# A nanobody against the bacterial phosphocarrier protein HPr

The starting design is a 124-residue nanobody that sits across a helix and a neighbouring strand of its target, the bacterial phosphocarrier protein HPr.

HPr sequence: MKHEQTFTIINRLGLHARAAAKFVTTASQFNADIHVSRDSRQVNGKSIMGVMMLAAAKGTEIEVTAEGDDAESALQAIGELIANFFGEGQ

Starting nanobody: AVQLQASGGGFVQPGGSLRLSCAASGFTSSAGVMGWFRQAPGKEREFVSYIALVTGDPYYADSVKGRFTISRDNSKNTVYLQMNSLRAEDTATYYCAKRGLLRSGNKYTYENYWGQGTQVTVSS

Predicted structure:
Amino acid sequence: MKHEQTFTIINRLGLHARAAAKFVTTASQFNADIHVSRDSRQVNGKSIMGVMMLAAAKGTEIEVTAEGDDAESALQAIGELIANFFGEGQ
Amino acid sequence: AVQLQASGGGFVQPGGSLRLSCAASGFTSSAGVMGWFRQAPGKEREFVSYIALVTGDPYYADSVKGRFTISRDNSKNTVYLQMNSLRAEDTATYYCAKRGLLRSGNKYTYENYWGQGTQVTVSS
Repeated sequence: MKHEQTFTIINRLGLHARAAAKFVTTASQFNADIHVSRDSRQVNGKSIMGVMMLAAAKGTEIEVTAEGDDAESALQAIGELIANFFGEGQ
Repeated sequence: AVQLQASGGGFVQPGGSLRLSCAASGFTSSAGVMGWFRQAPGKEREFVSYIALVTGDPYYADSVKGRFTISRDNSKNTVYLQMNSLRAEDTATYYCAKRGLLRSGNKYTYENYWGQGTQVTVSS
């Protein structure tokens, strides 16, 4: 159904262009509707331009909402991507 | 108690191979990333490899791509690092690390854990 989780951005460069692309690629693997919020601004989690506009730097909290049969799996995958510094090593 | 148990280090000639293992115990969550860092004397600890525990996606430092392979066995809560074509510059203490993905209500948090090191020595 609907799941919402807050994540902290921990990679050095934050949710910049390459990280946003990886976020969108990961989110797009799931059927769930995914939205990302920062400071009450909500964007489509499957839109690279939307995700980039959040300008979420290291230390910023984002809220990710997933709705659909695979919503929990989507949130776990996003969480692991963030925990892995979006593959940036830092 | 939370524990990361690393093993498989040793002495090997250049061009040789070693396989490191790291077993995790006492964790309440199986999600997150787990892998390896290394530190040579007089150098900073450097990233080697991570694997995402739920998705299985591997990541490698450029210096080890094509030579090292990380894998997991979730039934044993263990990750492995297969190190091939070893070189003298791979000599270091290798540390198993986990960045756990912990859920508390509507928030995920990250907790970093380190194992004890295992020595890898590559020398003629």

Numbering is sequential along each chain, with no antibody scheme. CDR1 and CDR2 gather around HPr's helical Glu80 and Asn84, while CDR3 pairs with the strand at HPr Thr6 and reaches across to HPr Ala83. All structures and effects described here are computed predictions, untested at the bench. Each mutant is built on and compared with the reference, the best design so far.

1. V33I replaces CDR1 Val33, which rests against HPr Asn84. As a result, predicted affinity increases, and the mutant becomes the reference. Ile33 reaches HPr Glu80 as well, the binder's Leu53 gains a backbone hydrogen bond to that glutamate, and its Leu101 meets HPr Gln76. The extra carbon probably fills space against the helix.

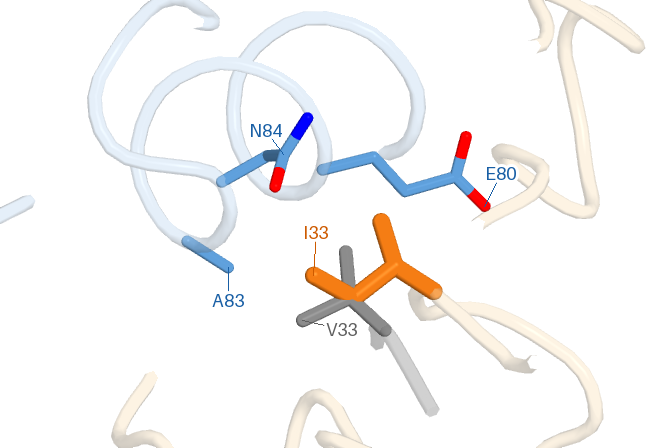
V33I beside HPr Glu80 and Asn84, with the old side chain gray, the new one orange and target residues blue. In every panel, a dashed line is a polar contact in that particular model; only those that persist from model to model count as bonds in the text.

2. R99I and Y108W alter CDR3. Arg99 hydrogen-bonds to the backbone of HPr Ala83 and touches Phe85; Tyr108 lies on HPr Gln5 and Phe7 and pairs backbones with Thr6. The model says the replacements greatly weaken the interface. No reliable pose emerges, so the damage cannot be apportioned.

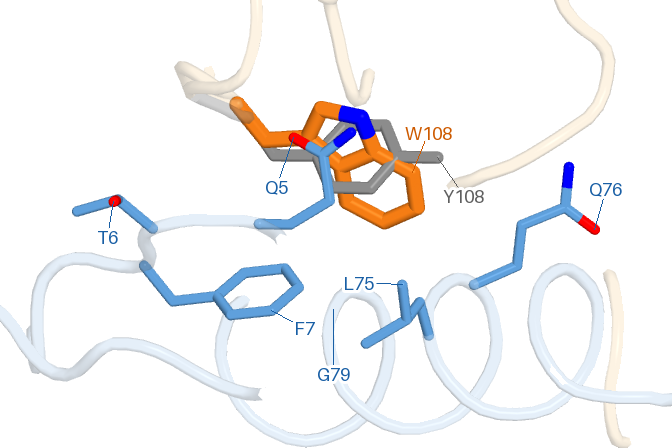
Y108W beside HPr Gln5, Thr6 and Phe7.

3. N106T changes CDR3 Asn106, whose backbone pairs with that of HPr Thr6. Versus the reference, the mutant is predicted to bind about equally well, and it is not kept. Thr106 makes the same hydrogen bond, which needs no particular side chain.

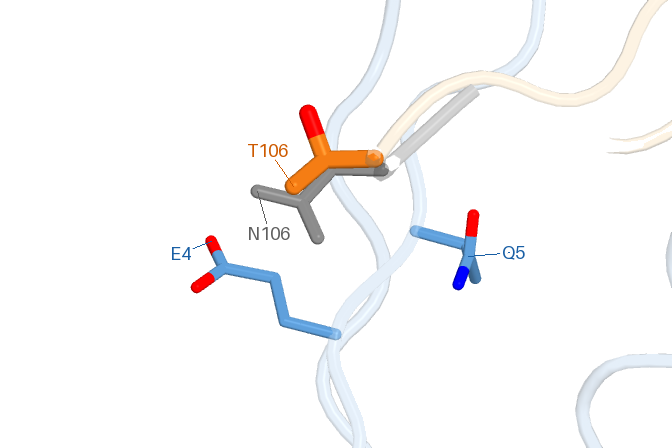
N106T near HPr Glu4 and Gln5.

4. A31Q lengthens CDR1 Ala31, which touches HPr Gln76. If it is applied, binding is expected to go down. Gln31 bonds to the backbone of HPr Gln76 and leans on Glu80, and other contacts appear, but the binder's Leu101 leaves HPr Gln76 and its Lys107 loses a backbone bond to HPr Gln5. The longer side chain may shift the loops unfavorably.

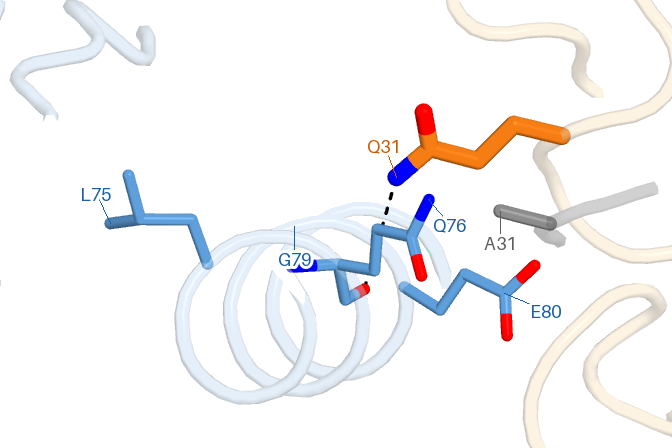
A31Q beside HPr Gln76 and Glu80.

5. Y108H swaps the ring lying over HPr Gln5 and Phe7. This replacement tends to worsen modelled binding. His108 keeps the same partners, although the binder again loses its Leu101 contact with HPr Gln76 and its Lys107 bond to HPr Gln5. A more polar ring may be a poorer neighbour for the target's phenylalanine.

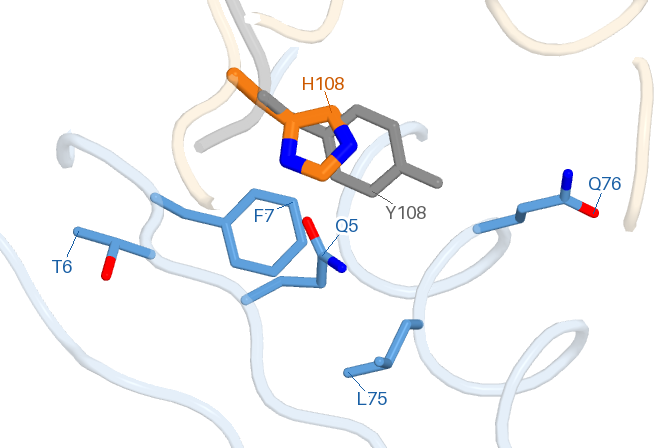
Y108H beside HPr Gln5, Thr6 and Phe7.

6. A31N puts a short amide in place of the methyl touching HPr Gln76. The predicted effect on binding is detrimental. Asn31 only grazes HPr Gln76 and Glu80, and the binder's Leu101 slips from the former to the latter. Both amides disturb that leucine, suggesting that alanine fits here more easily.

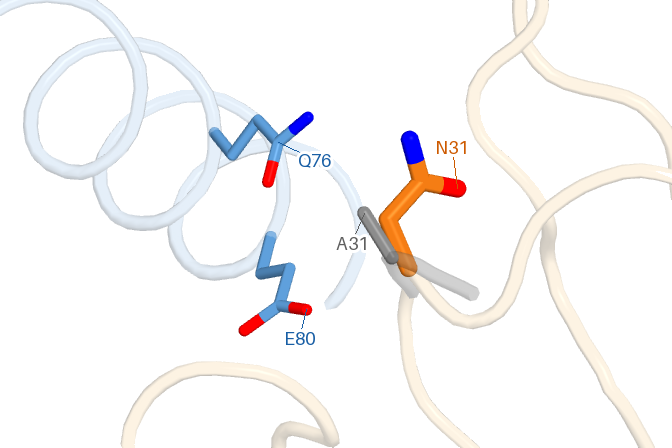
A31N beside HPr Gln76 and Glu80.

7. V54R and T55S change CDR2, where Val54 nestles against HPr Gln76 and Glu80 and Thr55 touches HPr Ala77. As a result, computed affinity drops sharply. The complex has no dependable pose. Arginine may be too long for this close approach, though the lost threonine methyl could also matter.

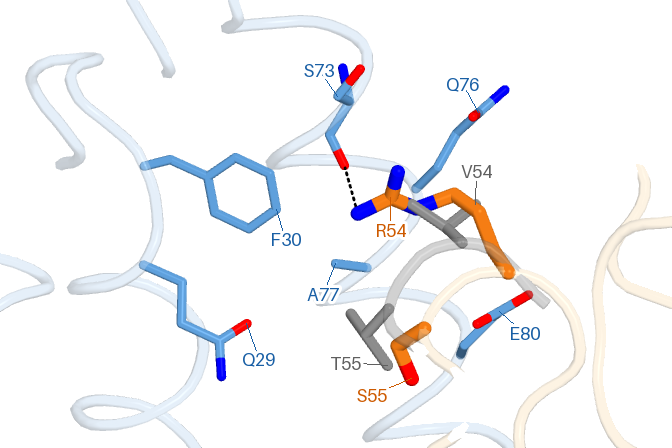
V54R and T55S near HPr Gln76, Ala77 and Glu80.

8. R99K and Y108V replace the arginine on HPr Ala83 and Phe85 and the tyrosine on HPr Gln5 and Phe7. The model says the interface strengthens, and both are carried forward. Lys99 still bonds to the backbone of HPr Ala83 but gives up Phe85, while Val108 retains the tyrosine's contacts. A flexible donor and a compact, strand-favoring residue apparently suffice, though neither can be credited alone. The binder's Lys107 bond to HPr Gln5 disappears here too, so it seems dispensable.

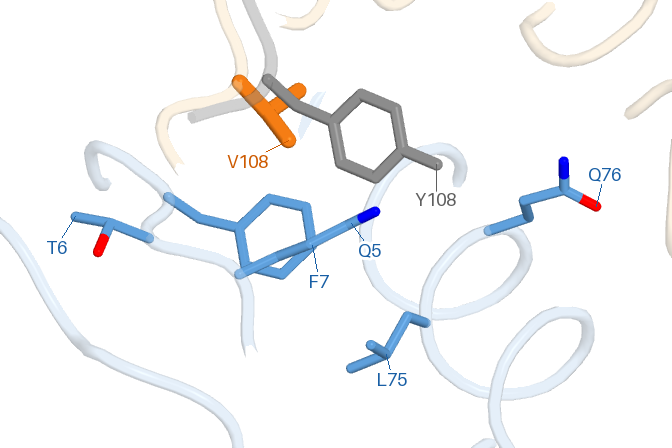
Y108V beside HPr Gln5, Thr6 and Phe7.

9. N106T and N112Q replace two CDR3 asparagines, the first paired with HPr Thr6, the second without lasting target contact. Versus the reference, the mutant is predicted to bind better, and both replacements stay. Thr106 keeps the pairing and Gln112 makes no persistent contact, so the contacts offer no explanation. Since N106T was neutral earlier, the gain may come from Gln112 or from the combination.

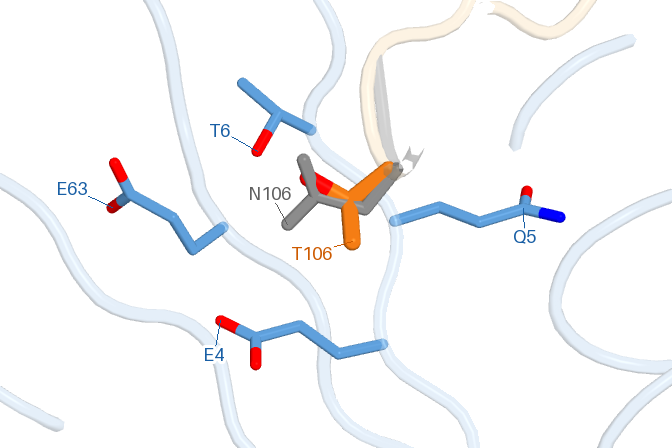
N106T near HPr Glu4, Gln5 and Thr6.

10. K99W replaces the lysine bonded to the backbone of HPr Ala83. If it is applied, binding is expected to fall steeply. No trustworthy pose remains. A rigid indole probably cannot fit where the slender lysine reaches the carbonyl.

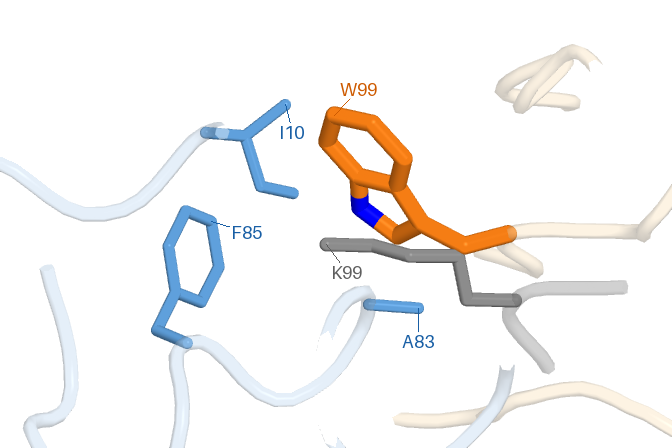
K99W near HPr Ile10, Ala83 and Phe85.

11. Consider L53N and T55Q in CDR2, where the Leu53 backbone bonds to HPr Glu80 and Thr55 touches HPr Ala77. The pair tends to worsen predicted binding. Asn53 keeps the bond, but Gln55 moves to HPr Phe30. The binder's Val54 follows, trading its packing against HPr Glu80 for Phe30 and Ser73, which suggests that the loop is drawn off its seat.

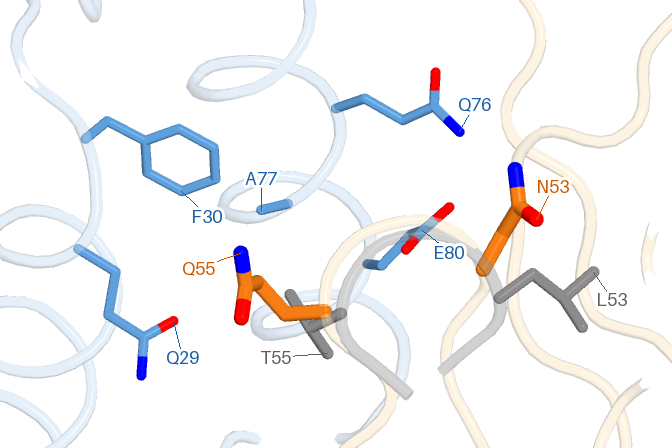
L53N and T55Q near HPr Phe30, Ala77 and Glu80.

12. Y50L replaces CDR2 Tyr50, which by now only brushes HPr Asn84. The computed effect on binding is favorable, and the mutant becomes the reference. Leu50 is just as peripheral, so direct contact does not account for the gain. A smaller side chain may let its neighbours settle.

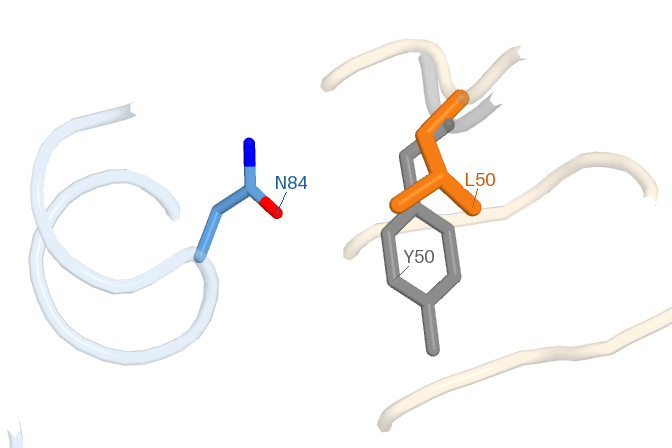
Y50L near HPr Asn84.

13. V54K and V108W replace two valines, one against HPr Gln76, Ala77 and Glu80, the other against HPr Gln5 and Phe7. As a result, predicted affinity decreases greatly, and no credible pose is found. Long cations at 54 and tryptophan at 108 have each now appeared in two heavy losses, hinting at crowding, but always alongside another replacement.

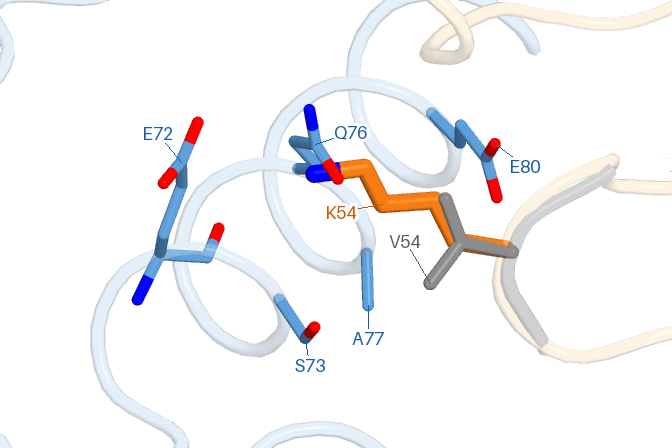
V54K laid onto the earlier design's pose, near HPr Gln76, Ala77 and Glu80.

14. A52W and R103S change CDR2 Ala52, which sits against HPr Glu80, and CDR3 Arg103, which skims HPr Gln5. The model says the interface is much weaker, and it cannot place the binder with confidence. Crowding of the glutamate by tryptophan seems the likelier cause, though it is not isolated.

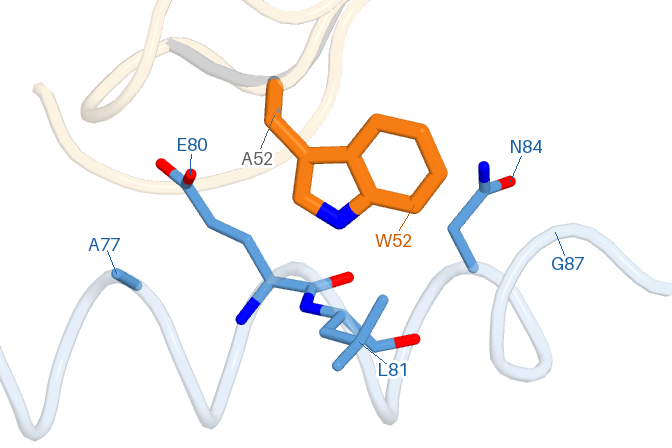
A52W laid onto the earlier design's pose, near HPr Glu80, Leu81 and Asn84.

15. K99L and Y110W alter two CDR3 residues that meet at HPr Ala83; Tyr110 also touches HPr Ile10 and bonds to the backbone of HPr Thr8. Versus the reference, the mutant is predicted to bind far worse. Its pose is uncertain, but a leucine side chain cannot donate lysine's hydrogen bond, and tryptophan may not reproduce tyrosine's.

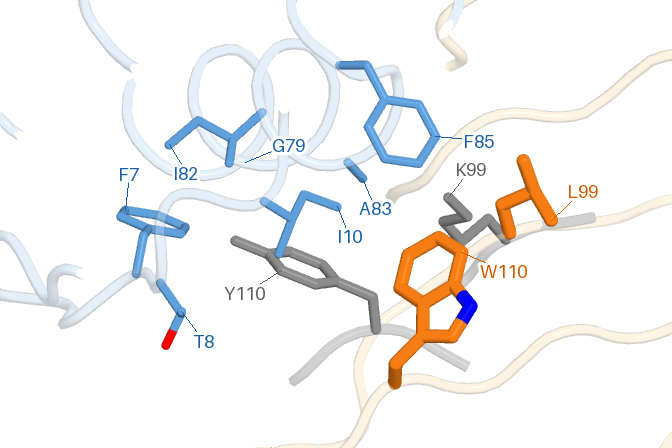
K99L and Y110W laid onto the earlier design's pose, near HPr Thr8, Ile10 and Ala83.

16. L101S and Y110L replace the CDR3 leucine on HPr Gln76 and Gly79 and the tyrosine spanning HPr Thr8, Ile10 and Ala83. If both are applied, modelled binding goes down sharply. No convincing pose results, plausibly because nonpolar cover for the helix and a hydrogen bond to the strand vanish together.

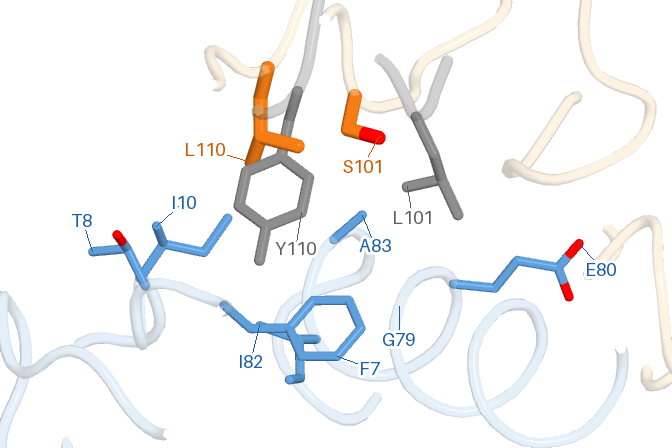
L101S and Y110L laid onto the earlier design's pose, near HPr Thr8, Ile10 and Gly79.

17. Consider I33Y and Y110H, which replace the isoleucine on HPr Glu80 and Asn84 and the tyrosine bonded to HPr Thr8. Together they worsen predicted binding severely, leaving the pose unresolved. Tyr33 may overfill its space, His110 may fall short of the strand, or both.

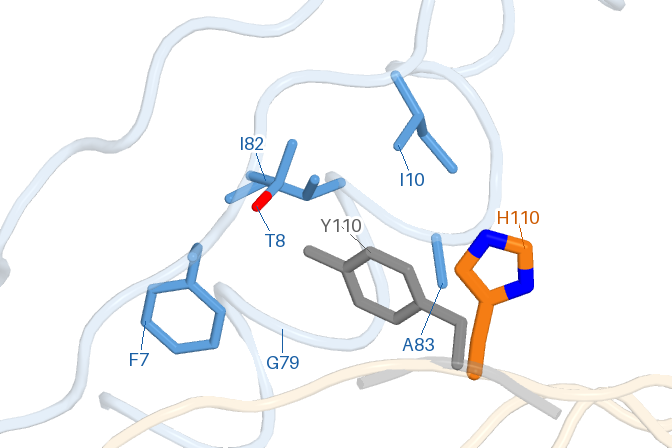
Y110H near HPr Thr8, Ile10 and Ala83.

The best design carries V33I, Y50L, R99K, N106T, Y108V and N112Q. It is predicted to bind far better than the start, with a confidently modelled interface.

Final nanobody: AVQLQASGGGFVQPGGSLRLSCAASGFTSSAGIMGWFRQAPGKEREFVSLIALVTGDPYYADSVKGRFTISRDNSKNTVYLQMNSLRAEDTATYYCAKKGLLRSGTKVTYEQYWGQGTQVTVSS

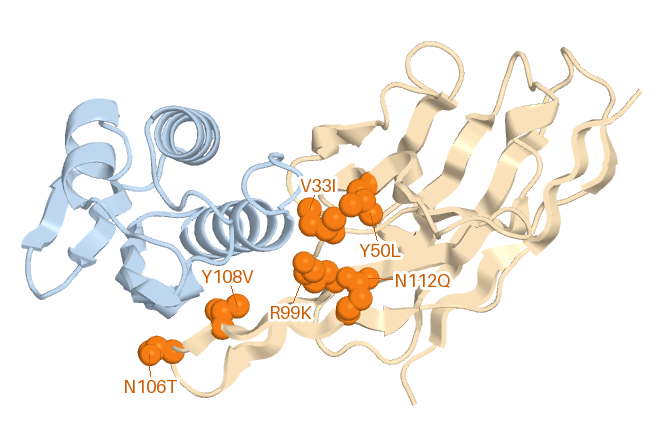
The final complex, with HPr pale blue, the nanobody pale orange and side chains that differ from the start as orange spheres.

On the helix, the predictions favor a close fit around HPr Glu80, held by the backbones of binder residues 32, 53 and 54. Compact side chains suit this part of the binder: alanine at 31 and 52, isoleucine at 33, valine at 54 and threonine at 55, with leucine at the peripheral position 50.

In CDR3, they favor backbone pairing of 106 and 108 with HPr Thr6, valine being enough at 108, and retain the salt bridge from Lys107 to HPr Glu61. They also favor a slender hydrogen-bond donor at 99, leucine at 101 and tyrosine at 110 to bridge strand and helix.

Single replacements argue against amides at binder position 31, histidine at 108 and tryptophan at 99. Paired replacements argue, less certainly, against large aromatics at 33 or 52, long cations at 54, amides at 53 and 55, tryptophan at 108, and giving up Leu101 or Tyr110.